# Reshaping a nanobody interface against a Photobacterium adhesin

The starting design was a 112-residue nanobody (VHH), modelled against a surface of strands, loops and helix on an adhesin from Photobacterium.

Target sequence: MYAINNDYYRGEITINTTISGSGVVQGYCWCLSSTSTTITIEIAEDQTIDSESLPLVGYGCSGWIYELPVTFEPDKIEVIIDTAMRLFRENKLIYLPAVTCSCSDL

Starting nanobody: EVQLVESGGGLVQAGGSLRLSCVASGITISDHVMAWYRQPPGNERDWVATILGGYTFYADSVKGRFTVSRDNAKNTLYLQMNSLEPEDTATYYCWDLIYRIWGQGTLVTVSS

Predicted starting complex, target first:
Amino acid sequence: MYAINNDYYRGEITINTTISGSGVVQGYCWCLSSTSTTITIEIAEDQTIDSESLPLVGYGCSGWIYELPVTFEPDKIEVIIDTAMRLFRENKLIYLPAVTCSCSDL
Amino acid sequence: EVQLVESGGGLVQAGGSLRLSCVASGITISDHVMAWYRQPPGNERDWVATILGGYTFYADSVKGRFTVSRDNAKNTLYLQMNSLEPEDTATYYCWDLIYRIWGQGTLVTVSS
Repeated sequence: MYAINNDYYRGEITINTTISGSGVVQGYCWCLSSTSTTITIEIAEDQTIDSESLPLVGYGCSGWIYELPVTFEPDKIEVIIDTAMRLFRENKLIYLPAVTCSCSDL
Repeated sequence: EVQLVESGGGLVQAGGSLRLSCVASGITISDHVMAWYRQPPGNERDWVATILGGYTFYADSVKGRFTVSRDNAKNTLYLQMNSLEPEDTATYYCWDLIYRIWGQGTLVTVSS
């Protein structure tokens, strides 16, 4: 586990067999999750949603999403996060409204 | 109108090289996160390489053989493919993360 704290955003990153993380950017909660070939960062628009409820953007909440196809390279994780947060600050991340879905598993 | 147009595909012998181009119009790509994907015949689209600022990332299957680069003056993304193998046969697509758009694709066929 390792902390990031700067004037724009803060968070904690855990690097094991995958990379995960969570934090706050401009009062919005964000999370980071990974697969072997993708890193995903979500930022919840609703500031009452905490990072424990992510990933949820586009399904259970509105917000911004950053999906990056990469391999597992933990030494580059800070540059990946910094780029996502810069794009967020510049209003360049994809915004996904929450989806009301009738196709629940009933 | 935003477009990505791939070119440079063709038929090449195993062990050969090709350089693919992806020309962007209607946007400036200099600071965009962009990627190359490929779709082998009858298969799903697979990730190949990503460029993010000055950093590059590669799928394990192409690492050491392929190089992604960008020429900002020409608003063009490149994929240099060396030591090509028959399993590299696919339609290659460029993708822009910001606009979430795909190009039309360019076919690469590697013969044994």

Nothing was measured in the lab: every structure was computed, and each effect was judged from the predicted interface. Numbering runs sequentially along each chain and follows no antibody scheme.

The binder's Val33 (CDR1) and Leu97 (CDR3) lay on target strand residues Tyr66 and Leu68, while its framework residues Tyr37 and Trp47 met target Pro69. CDR2 reached from that strand, across a loop, to the helical face bearing target Lys76, Val79, Ile80 and Thr83. Salt bridges joined binder Asp31 to target Arg86 and Lys92, and binder Arg100 to target Glu67.

Each candidate made one binder mutation in the parent sequence, the best design up to that point.

## The helical face and the strand

Taken on its own, Tyr55Arg was predicted to disfavor binding strongly. The CDR2 tyrosine had rested on target Lys76 and Val79, and the candidate could not be placed reliably. A positive charge beside the lysine may have been repelled.

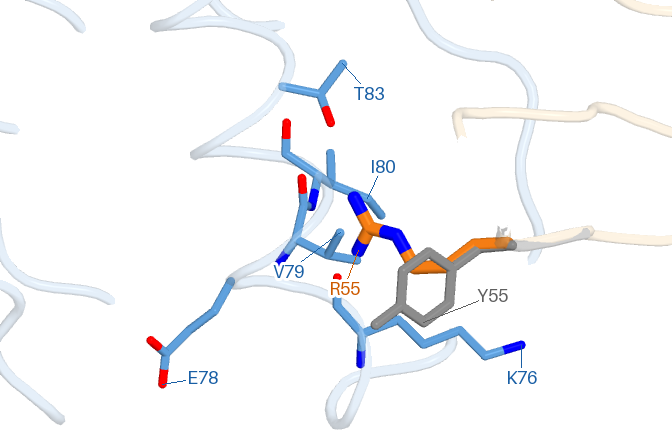
Tyr55Arg laid onto the parent's pose near target Lys76 and Val79, with the old side chain gray, the new one orange and target residues blue. Here and below, any dashes link polar atoms that lie close in one sampled model; some don't hold up in repeat predictions, and the text doesn't count them.

In terms of predicted binding, Leu97Tyr was a step backward from the parent sequence. Leucine had covered target Tyr66 and Leu68, whereas tyrosine gave no dependable pose. This nonpolar patch may suit a compact aliphatic group better than a long ring with a polar tip.

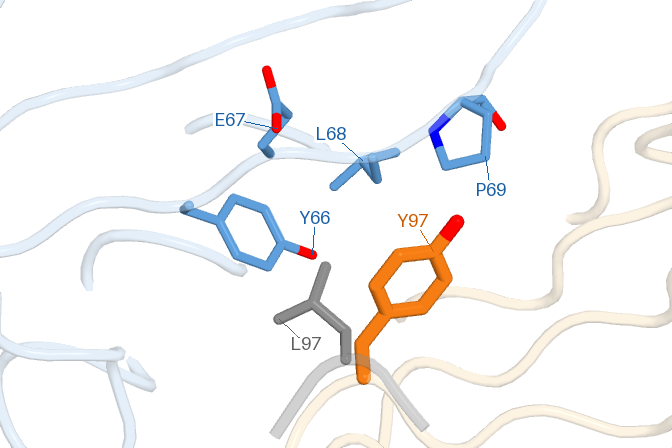
Leu97Tyr beside target Tyr66, Glu67 and Leu68.

Engineered into the parent sequence, Leu52Ile roughly preserved modelled binding and was not kept. In CDR2, the isoleucine still touched target Leu68 and Thr83 but no longer reached Ile80. The binder also lost its Arg100 salt bridge and the hydrogen bond from Trp47 to the backbone of target Pro69, suggesting that neither was essential.

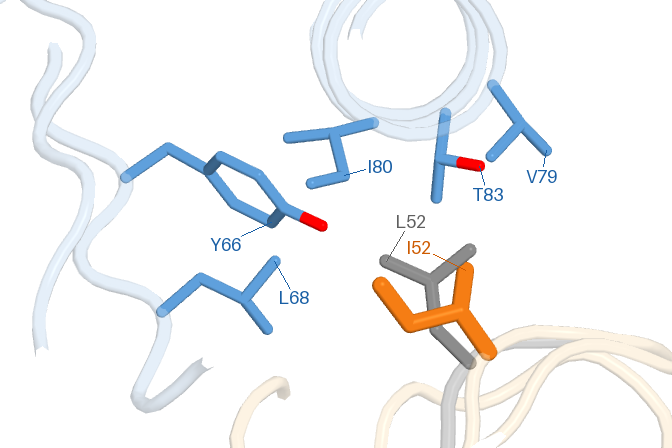
Leu52Ile among target Leu68, Ile80 and Thr83.

After Leu97Glu, the binder showed a loss in predicted affinity. Glutamate gave up the packing on target Tyr66 and Leu68 and only grazed Glu67, while binder Asp31 lost its salt bridge to target Lys92. An acid was probably a poor match for a nonpolar patch with an acidic neighbor.

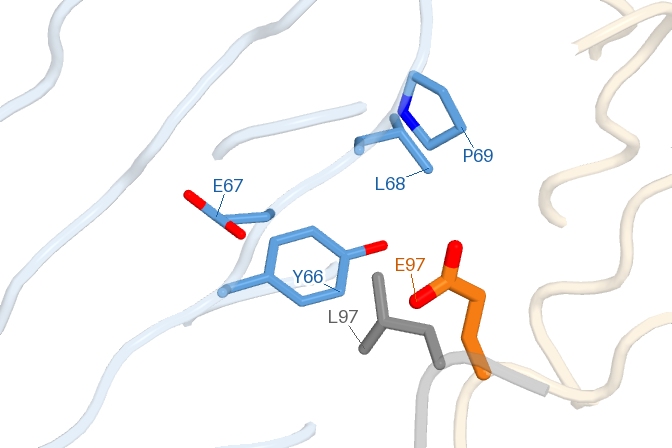
Leu97Glu beside target Tyr66, Glu67 and Leu68.

## CDR2 along the loop and helix

On its own, Tyr58Asn appeared to favor binding in the model, and this candidate became the parent sequence. Both side chains merely brushed target Thr71. Binder Leu52 picked up target Val79, while binder Asp31, Val33 and Tyr37 lost contact with target Lys92, Tyr66 and Pro69, respectively. These shifts did not explain the gain.

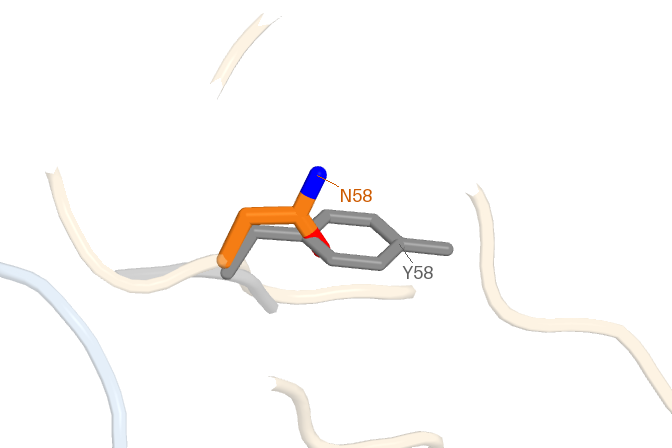
Tyr58Asn, with no target residue close enough to be drawn.

For predicted binding, Leu52Asp was a long step backward from this parent. Leucine had nestled among target Leu68, Val79, Ile80 and Thr83, and no trustworthy pose emerged with aspartate. In this parent, the site may have been too enclosed by nonpolar groups to accept a charge.

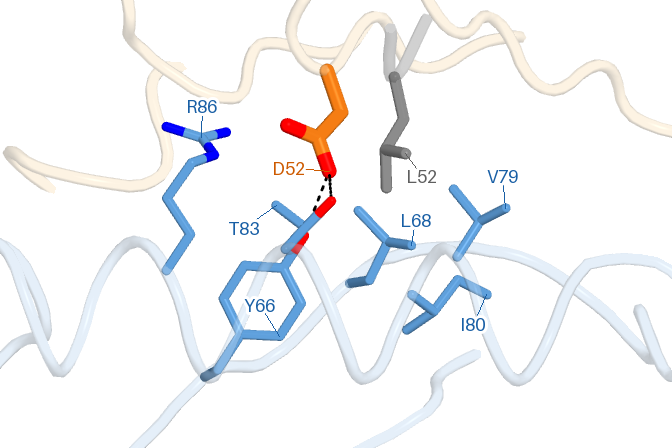
Leu52Asp among target Leu68, Val79, Ile80 and Thr83.

Built into the parent sequence, Phe57Trp tightened predicted binding and was carried forward. Tryptophan kept the phenylalanine's contacts with target Val70, Glu73, Lys76 and Ile80 and added Thr71. Its broader ring plausibly filled the space between loop and helix more fully. Target Leu68 also gained contact with binder Val33 and lost it with binder Leu52.

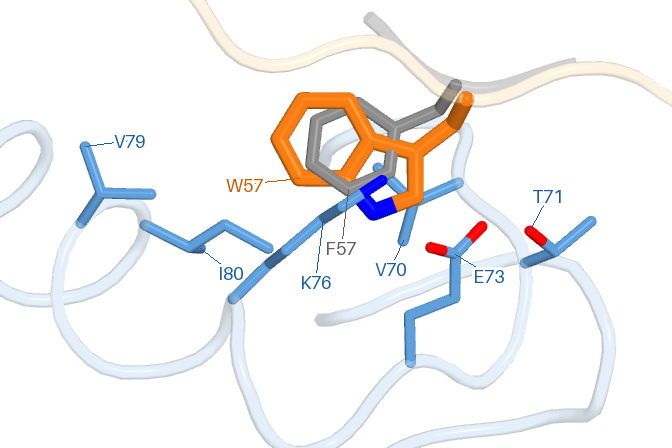
Phe57Trp with target Val70, Thr71, Glu73, Lys76 and Ile80.

## The strand and the adjoining loop

After Val33Trp, the binder showed a large loss in computed affinity. The small CDR1 valine had sat against target Leu68, and the candidate had no convincing placement. There was probably too little room for an indole ring.

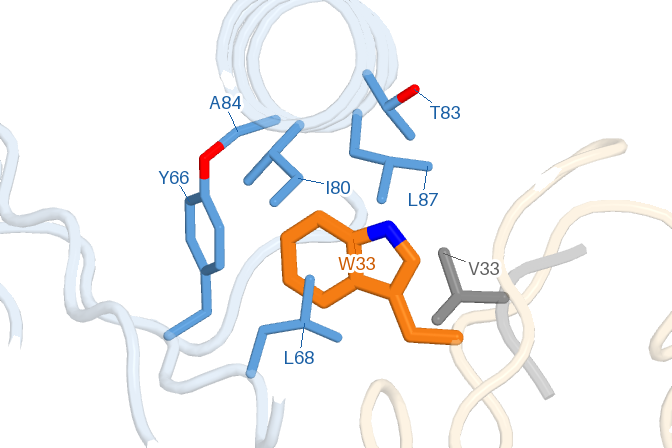
Val33Trp near target Tyr66, Leu68 and Leu87.

By itself, Trp57Glu was predicted to disfavor binding heavily. It removed the ring spanning target Val70 to Ile80 and left the pose uncertain. Glutamate offers little nonpolar surface, and it may also have been repelled by target Glu73.

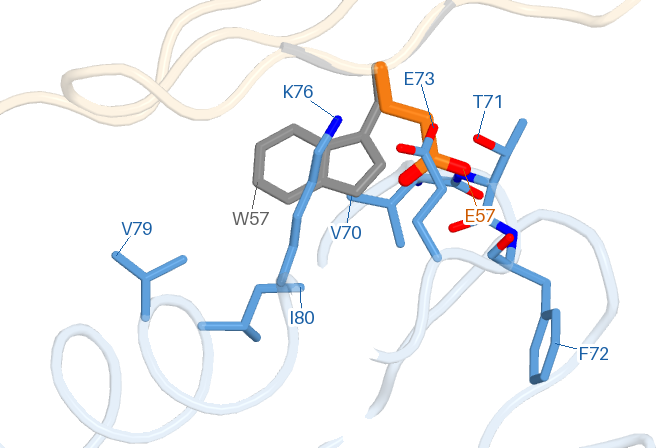
Trp57Glu laid onto the parent's pose near target Val70, Glu73, Lys76 and Ile80.

In modelled binding, Thr50Met was a major setback. This CDR2 threonine had touched target Leu68 and hydrogen-bonded to the backbone of Pro69. Methionine is longer and lacks a hydroxyl, either of which could explain why no reliable complex emerged.

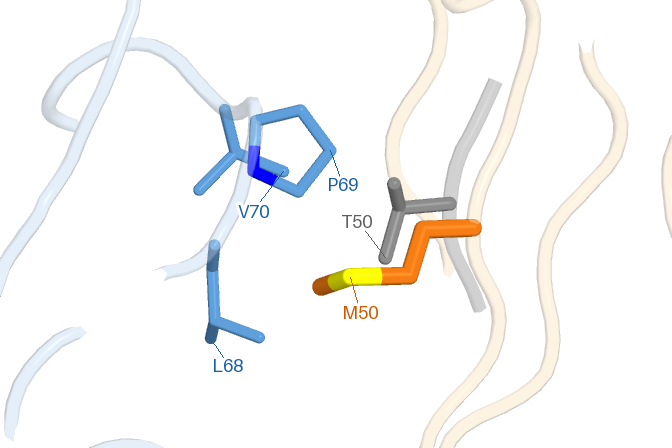
Thr50Met beside target Leu68, Pro69 and Val70.

Introduced into the parent sequence, Trp57Tyr greatly loosened predicted binding. Tryptophan had bridged the target's loop and helix, but the tyrosine candidate could not be positioned with confidence. Since phenylalanine had sat here earlier, the smaller ring seemed an incomplete explanation, and the added hydroxyl may have been hard to accommodate.

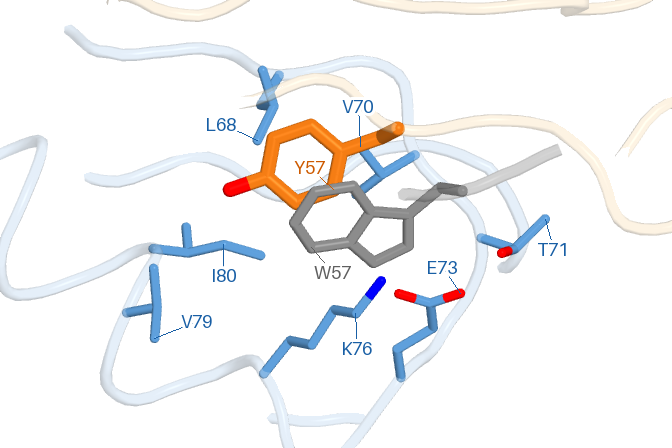
Trp57Tyr with target Val70, Glu73, Lys76 and Ile80.

## CDR2 against the helical face

After Thr56Glu, predicted affinity was about level with the parent sequence, so threonine stayed. Both residues hydrogen-bonded to target Lys76 through their own backbone, which probably explained why the side chain mattered little.

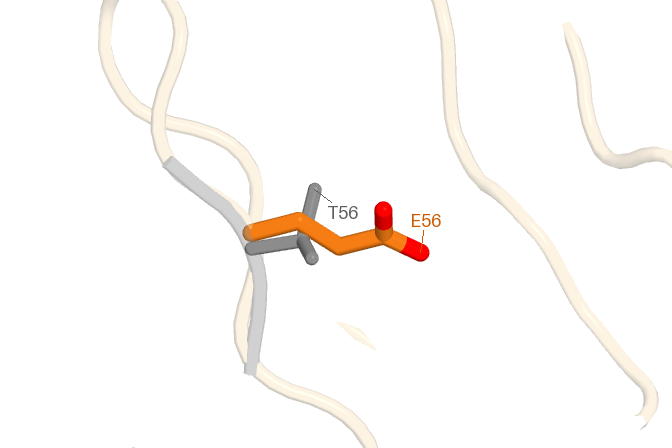
Thr56Glu, shown without target residues.

Taken alone, Leu52Gly appeared to disfavor binding sharply in the model. Leucine had by now been leaning only on target Val79 and Thr83, and glycine yielded no credible pose. Removing the side chain presumably sacrificed those contacts and made CDR2 more flexible.

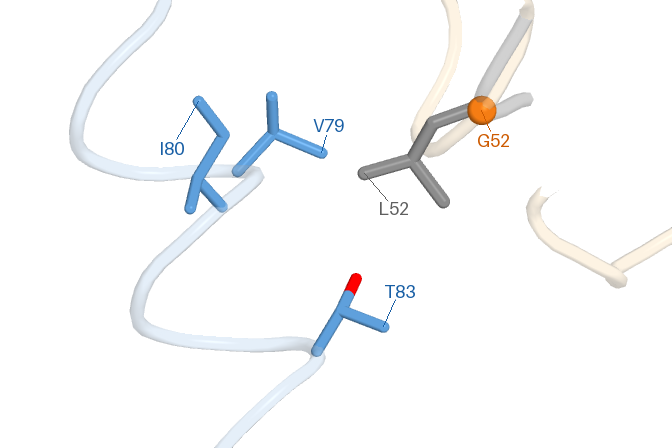
Leu52Gly laid onto the parent's pose near target Val79, Ile80 and Thr83.

In terms of predicted binding, Leu52Asp, now made alongside Trp57, was an improvement and gave the new parent sequence. Aspartate let go of target Val79 but stayed against Thr83 and formed a hydrogen bond to it. Binder Val33 lost contact with target Leu68, as did binder Trp57 with target Thr71.

The same mutation had fared far worse earlier, and the two parents differed only by Phe57Trp. With tryptophan present, position 52 had fewer nonpolar contacts, which perhaps let aspartate reach the threonine hydroxyl without burying its charge. A mutation's effect in one parent need not hold in another.

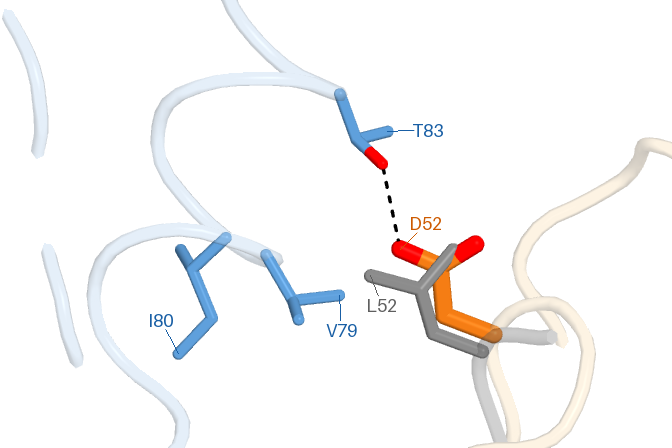
Leu52Asp beside target Val79, Ile80 and Thr83.

## CDR2 from strand to helix

Engineered into this parent, Thr50Val loosened modelled binding. Valine touched target Val70 in place of Leu68 and lost the hydrogen bond to the Pro69 backbone, although binder Trp47 gained one there. Because valine is nearly threonine's shape, the result pointed to the hydroxyl as the useful feature.

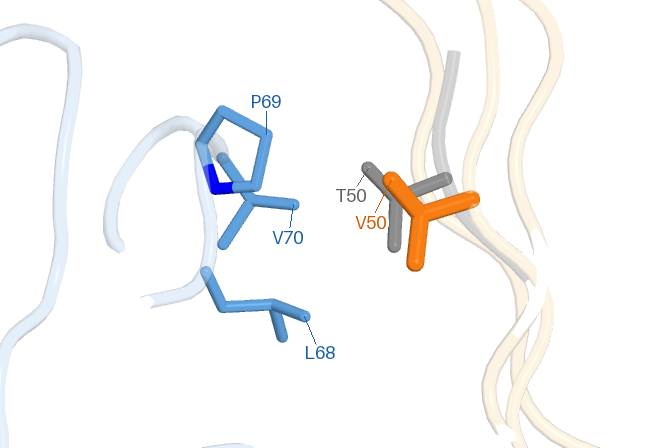
Thr50Val beside target Leu68, Pro69 and Val70.

After Tyr55Val, the binder showed near parity in predicted affinity, and tyrosine was retained. Valine met the same target residues, Lys76 and Val79. Set beside the arginine result, this suggested that uncharged packing surface mattered more than an aromatic ring.

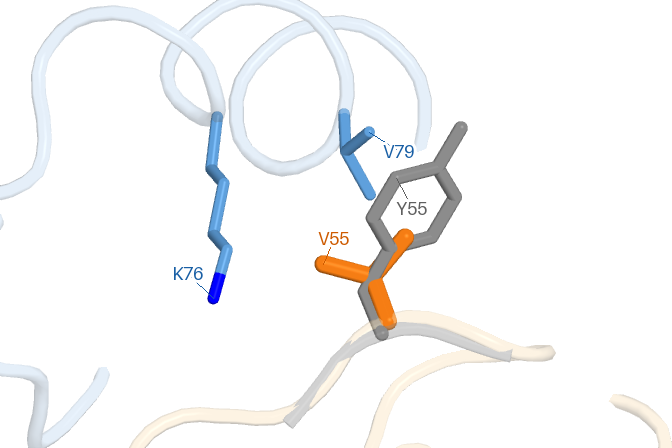
Tyr55Val against target Lys76 and Val79.

On its own in the Asp52 parent, Trp57Tyr was again predicted to disfavor binding strongly. Tryptophan had lain against target Val70, Glu73, Lys76 and Ile80, and tyrosine once more left the pose unresolved. The preference for tryptophan thus held with either leucine or aspartate at binder position 52.

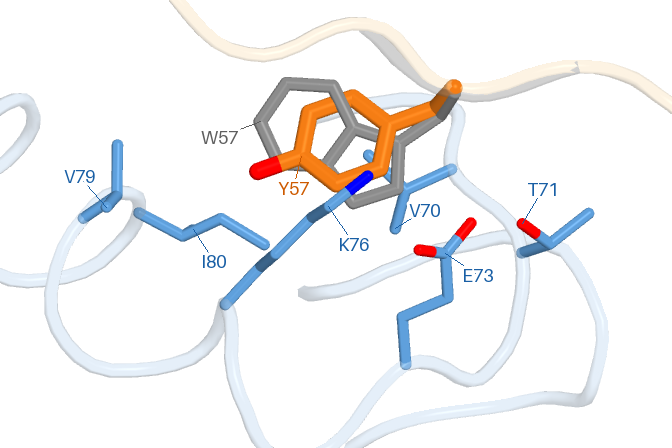
Trp57Tyr laid onto the parent's pose near target Val70, Glu73, Lys76 and Ile80.

## The whole interface

The best design combined Tyr58Asn, Phe57Trp and Leu52Asp. Its interface was modelled with confidence, and its predicted binding was far better than that of the starting design.

Final nanobody: EVQLVESGGGLVQAGGSLRLSCVASGITISDHVMAWYRQPPGNERDWVATIDGGYTWNADSVKGRFTVSRDNAKNTLYLQMNSLEPEDTATYYCWDLIYRIWGQGTLVTVSS

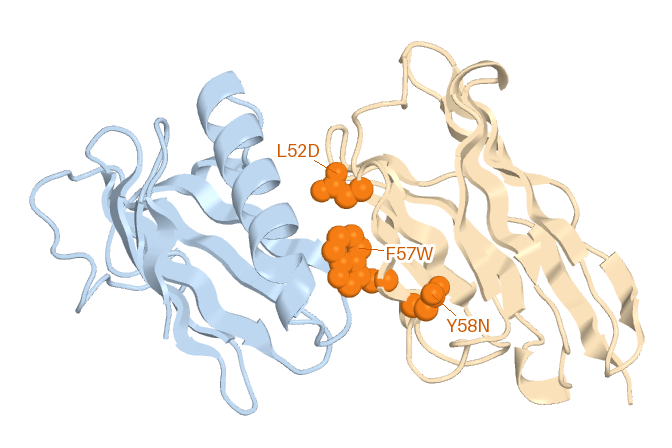
The whole final complex, with the target pale blue, the binder pale orange and the side chains of Asp52, Trp57 and Asn58 as orange spheres.

The predictions favored an interface carried largely by CDR2. On the binder, they preferred tryptophan at 57, between the target's loop and helix, and threonine at 50, whose small hydroxyl-bearing side chain reached the backbone of target Pro69. Aspartate at 52, bonded to target Thr83, helped only once Trp57 was present. Asparagine was preferred to tyrosine at 58 for no clear structural reason. Position 55 accepted tyrosine or valine, position 56 tolerated glutamate, and leucine at 97 suited the patch around target Tyr66.

The predictions argued against bulky replacements at binder positions 33 and 50, loss of the hydroxyl at 50, glycine at 52, arginine at 55, and tyrosine or glutamate at either 57 or 97.